The target is a NodB homology domain-containing protein from Pseudoalteromonas, or possibly one domain of it. Its site combines helices and loops, with hydrophobic side chains bordered by lysine and arginine.

Target sequence: MSFQGKLMTNIITIDYELFGSGKGCVFKHLIDPTYKMLKAFDKLGTKATFFIEILEVEKLIGLKELYPEESNEYLGAVAIENQVAELIKQGHDIQLHLHPQWYNAEYVNGQWKLNHQWWSFSDLPGRSTKGSPGKYELLALGKEMLEKRVRDVDPNYNCSAFRAGGYNVGNSYESVNALLDNNIYCDSSVCPGFFSNSLSNYDFTMAPSNLPYWHCDDSIIVPSDKKSVRRLLELPLLTISVNKLQRFSLARVFSTIKNRQYKNVPYSHNREDKSAQNIEMLKNSNFDMCLSSSMEITRFKVAIKQRRIQDPNYPLVLIAHPKDLSLFSPFSKVLSQFNSFMTLNEYTEKMDLVEC

The starting design is an 84-residue, three-helix minibinder: MATPEELRAELREAIRYINEMAESGGISPEDRRTLRAALSFMRRLERDYGGGSFRITERDVRIMIRVIDIVEEYEDAEDDEEDD

A model of the two together, with the target as the first chain:
């Protein structure tokens, strides 16, 4: 019971994926932790948004056509296929996630051979070339594959939102146009203040840090005037600035120790120059339901409370990765501290009605 | 929800991994000392989990922050510390 008449705009988002390396265990790192999350959501009557890495998912499912029913490849493929169907049947929101290194990946001698030169969506050309998939074509392919998969269960499904793998959406006009030309009208990749110029390539240091969302046309991080006919909605992840002591959690420590072996890739970009790290150095952090420290959670609760004084519907976008879920994760604690949730699709639909 | 035994199994795997790294020939004496201090912390955590009085000191925190750096250095010659 308990109806209050207003929506709490807490949005759970989950990047449904392994490690982006072709490594890891489908059951241990994806299937089992996702079922734990689903059990928690069902207990609370809550729905989440799953950003599904569809290139990886379809490659893994495809192994069932090549391997006998008792093989690990077949069993993993069936488990993924069934779990994705279950996400849809339970009414969770399904949206697009892409790690481009999966495009044209091959399974050779029991190992995935990925195209790691395409790691960052931001680095792809706007349109395909002889040497590279383009942003437009890869989004078109990913949207088509996702809609086909989801429509087996929900025939009226349309994909309308995107999160780039590794946050690598790209700031440029080409990224915004590739999304809009594919009828993907919402992006949720921006973490204000985040920066990487390594294997991942993103720069959100100039993104707005205090806006609930913005519309953009020339750059994903630059709010647009209302003169533009066609604009992309950016729904950013809330970030705070913390040092290593404030960021410390057992969840992060054990995720690093346990999972580091699965994150090695046989590719390097010659643009990284990693400085020695200072423990007092401030770094932006997003609200991660699997990894955030108690200090970070307290800071996020204060931050969102303050923003909601002036804008009661200010959205809080939470992120989680099944591969990071552990006994030390604050997942259940975060769910208990925020007692009402909506999906990204519900939020954007409600917003469309208000904005005319 | 994990049981105490599931936690102990995950801790044992982490302890084994760190112990093997500390025994490797490529670890500096300073890093080896840090890894061994981390093993002491992790074994204490394994033993005392569920007892209700386990405490994490600032020294423990600083040691484990250093361990993250060491793990990332020795597992990855090209690229590390990506927070996806």
């Amino acid at each position: 019971m308990s109806f209050q008449g207003k929506l709490m705009t807490n949005i759970i988002t989950i990047d449904y994926e392994l490690f982006g390396s072709g490594k890891g265990c489908v059951f241990k790192h994806l299937i089992d932790p996702t079922y734990k999350m689903l059990k928690a959501f069902d207990k609370l009557g809550t729905k989440a948004t799953f950003f599904i890495e569809i290139l990886e998912v379809e490659k893994l499912i495809g192994l069932k056509e090549l391997y006998p029913e008792e093989s690990n490849e077949y069993l993993g493929a069936v488990a993924i296929e069934n779990q994705v169907a279950e996400l849809i049947k339970q009414g969770h929101d399904i949206q697009l996630h892409l790690h481009p290194q999966w495009y044209n990946a091959e399974y050779v001698n029991g190992q995935w051979k990925l195209n790691h030169q395409w790691w960052s969506f931001s680095d792809l050309p706007g349109r395909s070339t002889k040497g590279s998939p383009g942003k437009y074509e890869l989004l078109a392919l990913g949207k088509e594959m996702l809609e086909k998969r989801v429509r087996d269960v929900d025939p009226n499904y349309n994909c309308s939102a995107f999160r780039a793998g590794g946050y690598n959406v790209g700031n440029s006009y080409e990224s915004v146009n590739a999304l809009l030309d594919n009828n993907i009208y919402c992006d949720s990749s921006v973490c204000p203040g985040f920066f990487s110029n390594s294997l991942s390539n993103y720069d959100f240091t100039m993104a707005p840090s205090n806006l609930p969302y913005w519309h953009c046309d020339d750059s994903i991080i630059v709010p647009s005037d209302k003169k533009s006919v066609r604009r992309l909605l950016e729904l950013p992840l809330l970030t705070i600035s913390v040092n290593k002591l404030q960021r410390f959690s057992l969840a992060r420590v054990f995720s690093t120790i346990k999972n580091r072996q699965y994150k090695n890739v046989p590719y390097s970009h010659n643009r990284e120059d990693k400085s020695a790290q200072n423990i007092e150095m401030l770094k932006n952090s997003n609200f991660d339901m699997c990894l955030s420290s108690s200090m970070e959670i307290t800071r996020f609760k204060v931050a969102i409370k303050q923003r909601r004084i002036q804008d009661p519907n200010y959205p809080l976008v939470l992120i989680a990765h099944p591969k990071d879920l552990s006994l030390f994760s604050p997942f259940s604690k975060v769910l208990s501290q925020f007692n009402s949730f909506m999906t990204l699709n519900e939020y954007t639909e409600k917003m469309d009605l208000v904005e005319c | 929800m994990a049981t105490p035994e599931e936690l102990r199994a995950e801790l044992r795997e982490a302890i084994r991994y760190i112990n093997e790294m500390a025994e490797s020939g490529g670890i500096s004496p300073e890093d080896r000392r840090t890894l061994r201090a981390a093993l002491s912390f992790m074994r204490r955590l394994e033993r005392d989990y569920g007892g209700g009085s386990f405490r994490i000191t600032e020294r423990d925190v600083r040691i484990m922050i250093r361990v993250i750096d060491i793990v990332e250095e020795y597992e990855d010659a090209e690229d590390d510390e990506e927070d996806d």

All structures and binding changes here come from computational prediction, and none is measured. Substitutions are always in the binder, and each mutant is built from and compared with the running best, initially the starting design.

## Mutant 1

Binder L45 packs against target L250, F254 and F328, D69 grazes target K244, and E78 has no steady contact. Do L45K, D69G and E78L improve or spoil binding?

Prediction: They spoil it badly. K45 only brushes target L250, while G69 and L78 hold no contact. A charged lysine probably suits this hydrophobic patch poorly, although glycine may also weaken helix 3.

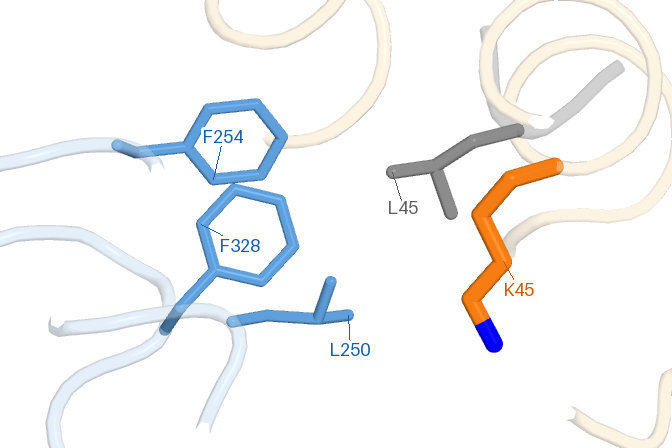
L45K with target L250, F254 and F328, showing the old side chain in gray, the new in orange and the target's residues in blue. Only one of the repeated predictions is pictured each time, with dashes for its possible hydrogen bonds; a bond that most other predictions lack is treated as absent in the text.

## Mutant 2

Binder E13 forms a salt bridge with target K28, while D84 has no steady partner. Are E13S and D84I bad news for binding?

Prediction: No, the news is neutral. The pose shifts, the bridge disappears, and I84 skims target K244, R247 and R252. The bridge seems dispensable here.

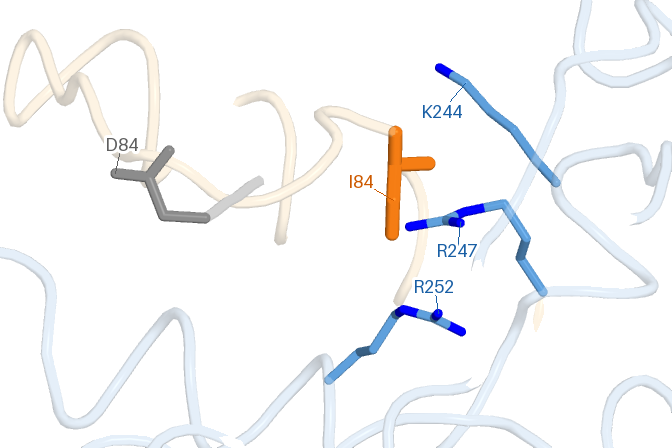
D84I with target K244, R247 and R252, the old binder overlaid on the new pose.

## Mutant 3

L45F alters the leucine against target L250, F254 and F328, and R62K the arginine against target L245 and I279. Would dropping this mutant mean missing a better binder?

Prediction: No, binding declines. In a shifted pose, F45 keeps only target F328 and K62 only target I279. The ring may fit less well than leucine despite being hydrophobic, though its effect is not isolated.

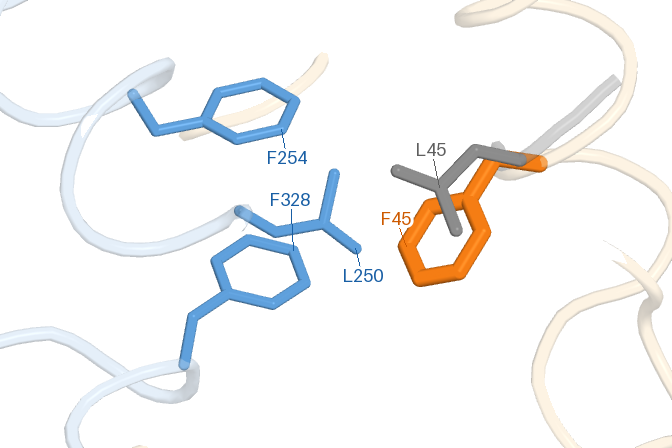
L45F with target L250, F254 and F328.

## Mutant 4

Binder Y17 rests on target I257, and D79 makes no lasting contact. Do Y17H and D79A help or harm binding?

Prediction: They seem to do neither. H17 still meets target I257, and A79 grazes target N264 and V265. Binder E10 gains a salt bridge to target K258 as D76 loses one to target R260, perhaps an even trade.

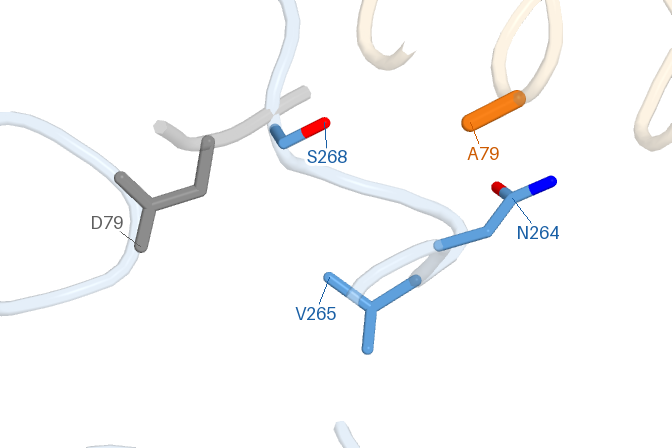
D79A with target N264, V265 and S268, the old binder overlaid.

## Mutant 5

Binder I18 contacts target I257, V61 contacts target F248, and E82 has no steady partner. Do I18R, V61Y and E82R spell trouble?

Prediction: Yes, binding suffers greatly. The binder adopts a different pose, with R18 disengaged, Y61 on target I279 and R82 just reaching target H116. Added charge and bulk at two hydrophobic contacts probably upset the fit.

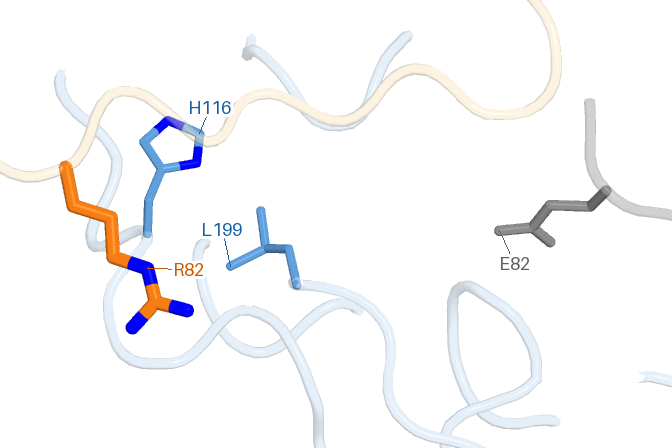
E82R with target H116 and L199, the old binder overlaid.

## Mutant 6

F41G removes a ring lying against target L250, and D84E changes the unengaged last residue. Would skipping this pair forfeit an improvement?

Prediction: No, binding weakens. Neither new residue holds the target, and the shifted pose loses polar links to target R260 and N264. Glycine likely costs both packing and helix stability.

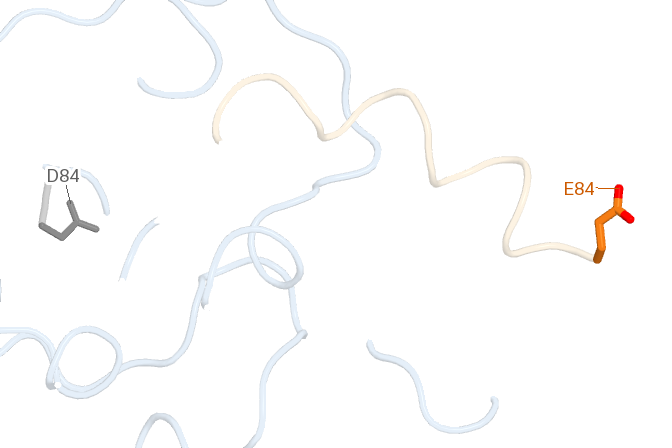
D84E, the old binder overlaid, with no target residue near enough to draw.

## Mutant 7

Binder I56, in a loop, touches target L250, and I65, in helix 3, touches target K244 and I279. Do I56M and I65M improve or spoil binding?

Prediction: They improve it, and this becomes the running best. The pose shifts, with M56 against target F248 and L250, and M65 against target K244, L245 and F248. Binder E10 gains a hydrogen bond to the target's L327 backbone, while R62 loses its packing. The longer, flexible methionines may fit better around F248, though neither can be credited alone.

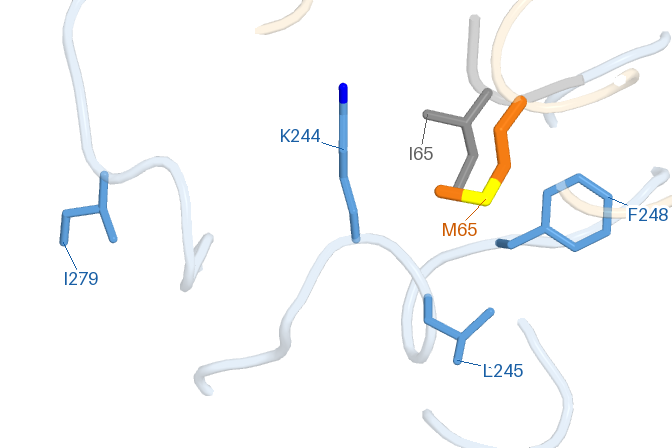
I65M with target K244, L245, F248 and I279.

## Mutant 8

Binder V71 sits against target T256 and R260, while D76 and D79 graze target N264 and R260, respectively. Are V71M, D76G and D79E bad news?

Prediction: Yes, binding suffers. M71 adds target I257, but binder V67 loses that contact, and G76 and E79 have no steady partners. Methionine may crowd its neighbors, or glycine may loosen the helix.

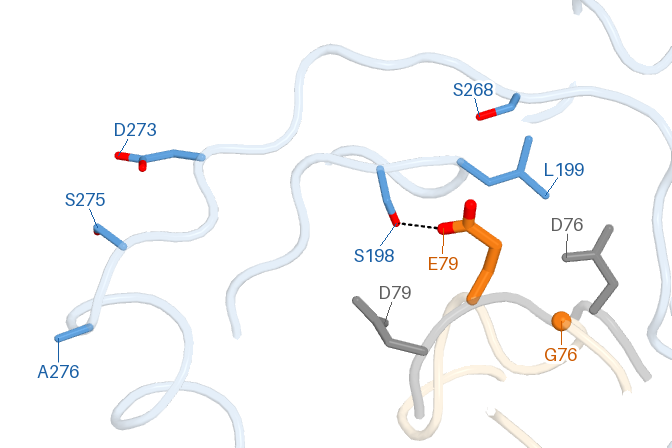
D79E and D76G with target S198, L199, S268, D273, S275 and A276.

## Mutant 9

Binder M42 meets target F254, A77 meets target R260, and E81 hydrogen-bonds to target S198 and S196. Would discarding M42L, A77L and E81P mean losing a better binder?

Prediction: No, binding declines. L42 retains target F254 and L77 adds target K263, but P81 merely brushes K263. The lost hydrogen bonds or proline's rigid backbone could be responsible.

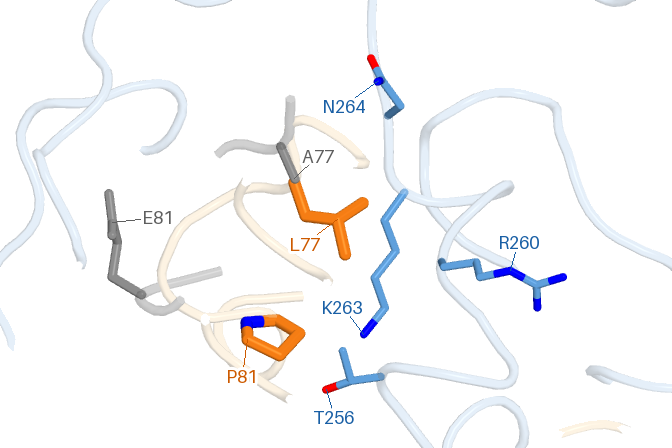
E81P and A77L with target T256, R260, K263 and N264, the old binder overlaid.

## Mutant 10

Binder M42 touches target F254, and V71 touches target T256 and R260. E75 lies against target R260 and Q261 and hydrogen-bonds to N264. Do M42L, V71M and E75G help or harm binding?

Prediction: They harm it severely. The pose shifts, and although L42 and M71 still engage the target, G75 scarcely reaches target R260 and N264. Losing glutamate's packing and hydrogen bonds is a plausible cause.

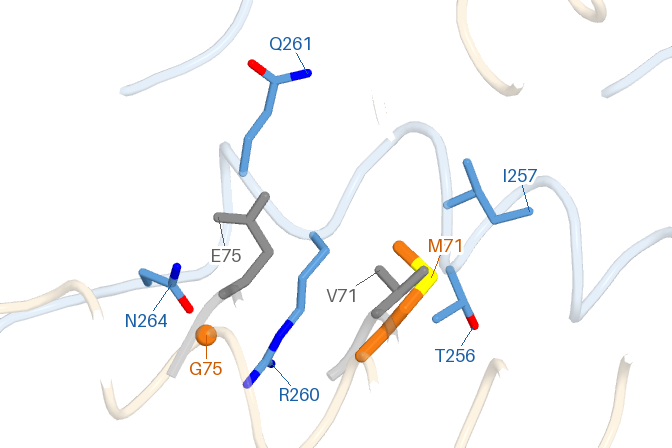
V71M and E75G with target T256, I257, R260, Q261 and N264.

## Mutant 11

Binder L7 nestles against target L327 and F328, while D80 has no steady contact. Are L7Q and D80E bad for binding?

Prediction: Yes, binding falls. Q7 keeps only target L327, E80 stays unengaged, and binder A2 leaves L327 as the pose shifts. Polar glutamine probably covers this hydrophobic loop less well.

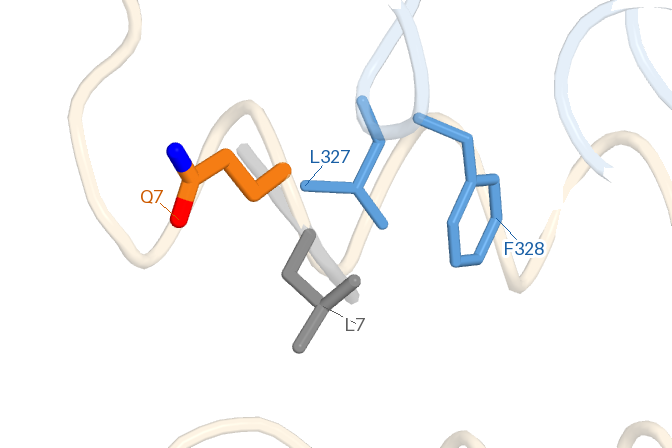
L7Q with target L327 and F328.

## Mutant 12

Binder I18 and M42 pack against target I257 and F254, respectively, and D76 skims target N264. Would omitting I18A, M42L and D76L sacrifice a gain?

Prediction: No, binding drops sharply. In a shifted pose, A18 and L42 only graze target I257. L76 gains contacts with target Q261 and N264, apparently too little to replace the lost hydrophobic packing.

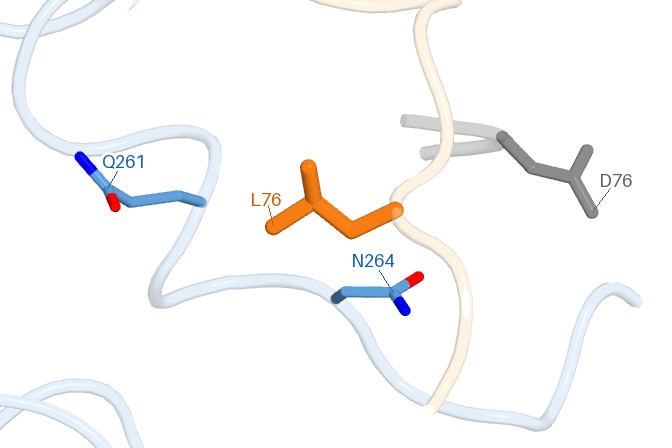
D76L with target Q261 and N264, the old binder overlaid.

## Mutant 13

Binder E10 touches target S326 and L327, hydrogen-bonding to the latter's backbone. F41 rests on target L250, and D80 is unengaged. Do E10D, F41L and D80S improve or spoil binding?

Prediction: They spoil it. The pose shifts, and none of the new residues holds a contact. Aspartate and leucine preserve charge and hydrophobicity, respectively, but may be too short to reach.

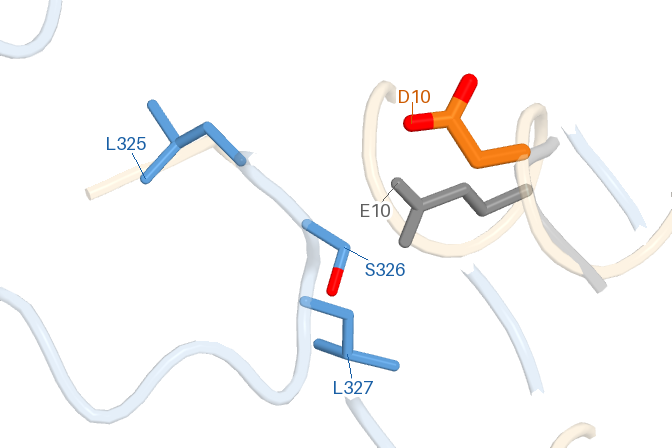
E10D with target L325, S326 and L327.

## Mutant 14

Binder M56 covers target F248 and L250, while E78 touches target L199 and has a backbone hydrogen bond with target R260. Are M56Y and E78W bad news?

Prediction: Yes, binding suffers greatly. Y56 keeps both partners, but W78 disengages, and binder M65 loses target L245 in a shifted pose. The bulky rings may disturb the surrounding fit.

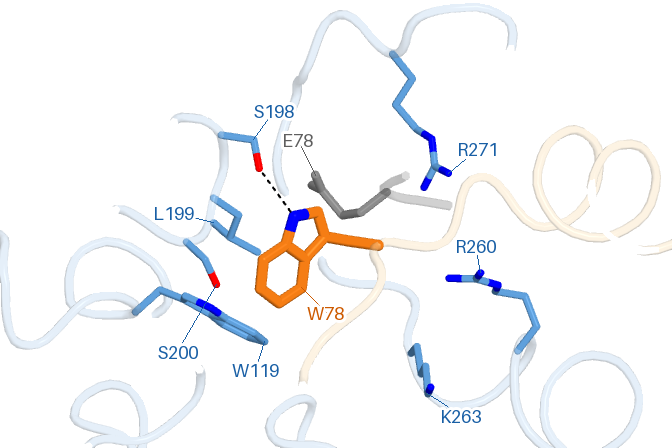
E78W with target W119, S198, L199, S200, R260, K263 and R271.

## Mutant 15

Binder E10 holds the target loop at S326 and L327, and E13 pairs with target K28. Would dropping E10R and E13D mean missing a better binder?

Prediction: No, binding declines steeply. The binder cannot be placed reliably, so contacts offer no explanation. Since mutant 2 tolerates losing the E13 bridge, the charge reversal at position 10 is the likelier cause.

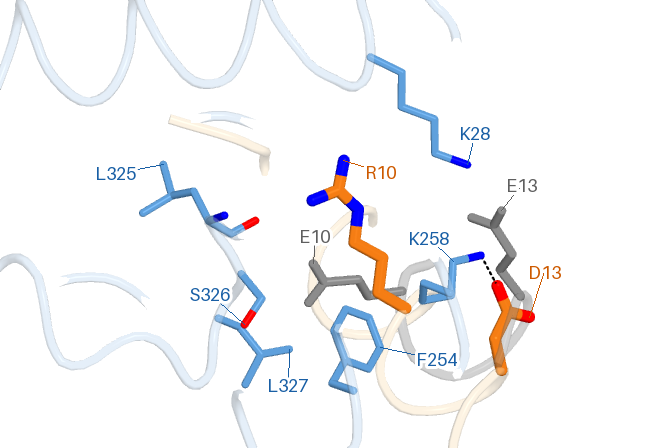
E10R and E13D with target K28, F254, K258, L325, S326 and L327.

## Mutant 16

Binder A2 touches target L327, L7 touches target L327 and F328, and D79 grazes target R260. Do A2F, L7Q and D79E help or harm binding?

Prediction: They help, giving a new running best. In a shifted pose, F2 spreads over target K36, L325, S326 and L327, and binder M1 joins in at K36 and L325. Q7 keeps target L327, while E79 forms a salt bridge with target K23 and touches N264. L7Q and D79E each appear in mutants predicted to bind worse, so phenylalanine's broader packing is a plausible explanation, but no mutant isolates it.

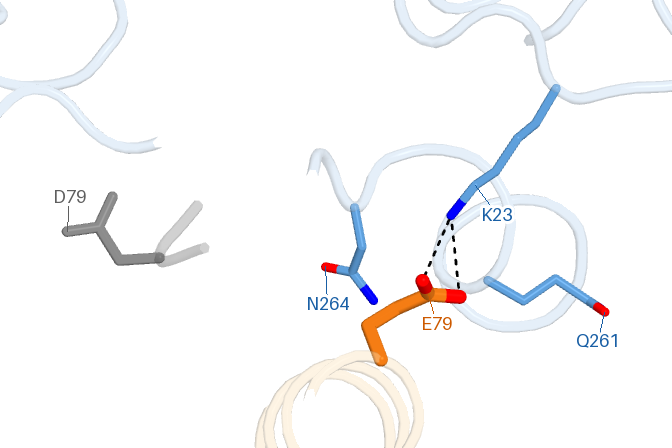
D79E with target K23, Q261 and N264, the old binder overlaid.

## Mutant 17

Binder L11 lies against target F254, L327 and F328, while E20 and E82 lack steady partners. Do L11I, E20R and E82D spell trouble?

Prediction: No, binding stays about the same, and the running best stands. I11 keeps only target L327, and R20 and D82 remain unengaged. New contacts from binder E10 and A14 to target S326 and I257 may compensate.

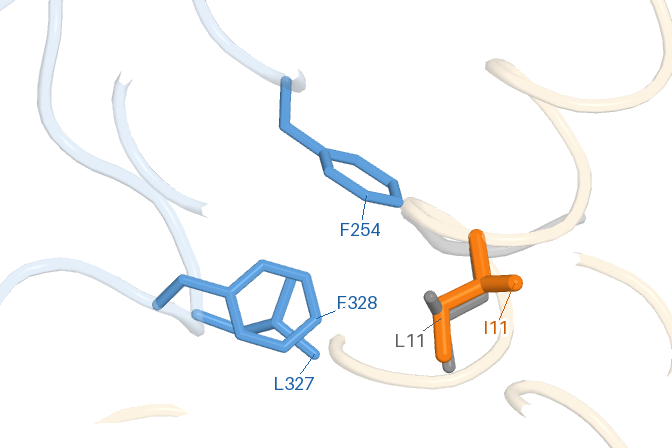
L11I with target F254, L327 and F328.

## What the target wants

The best design overall is mutant 16, which carries A2F, L7Q, I56M, I65M and D79E. It is predicted to bind far better than the start, with a confidently modelled interface.

Final sequence: MFTPEEQRAELREAIRYINEMAESGGISPEDRRTLRAALSFMRRLERDYGGGSFRMTERDVRIMMRVIDIVEEYEDAEEDEEDD

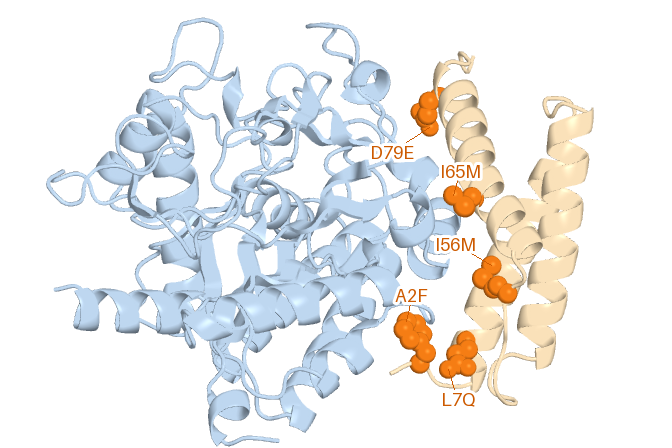
The final complex, with the target in pale blue, the binder in pale orange and side chains that differ from the start as orange spheres.

The predictions favor a hydrophobic center: binder I18 on target I257, F41 on target L250, M42 and L45 on target F254, and V61 with flexible M56 and M65 around target F248. At the target's L325–F328 loop, they favor an aromatic residue at binder position 2 and glutamate's reach at position 10. Along helix 3, they favor a compact V71 and acidic E75, D76 and E79 facing target K23, R260 and N264.

Because substitutions come in groups, advice on single positions is inferred. Changes at binder positions 11, 13 and 17 can be tolerated. The predictions disfavor charge at 18 or 45, smaller side chains at 18 or 41, aromatic rings at 45, 56 or 61, glycine in the interface helices, and shortening E10 or reversing its charge.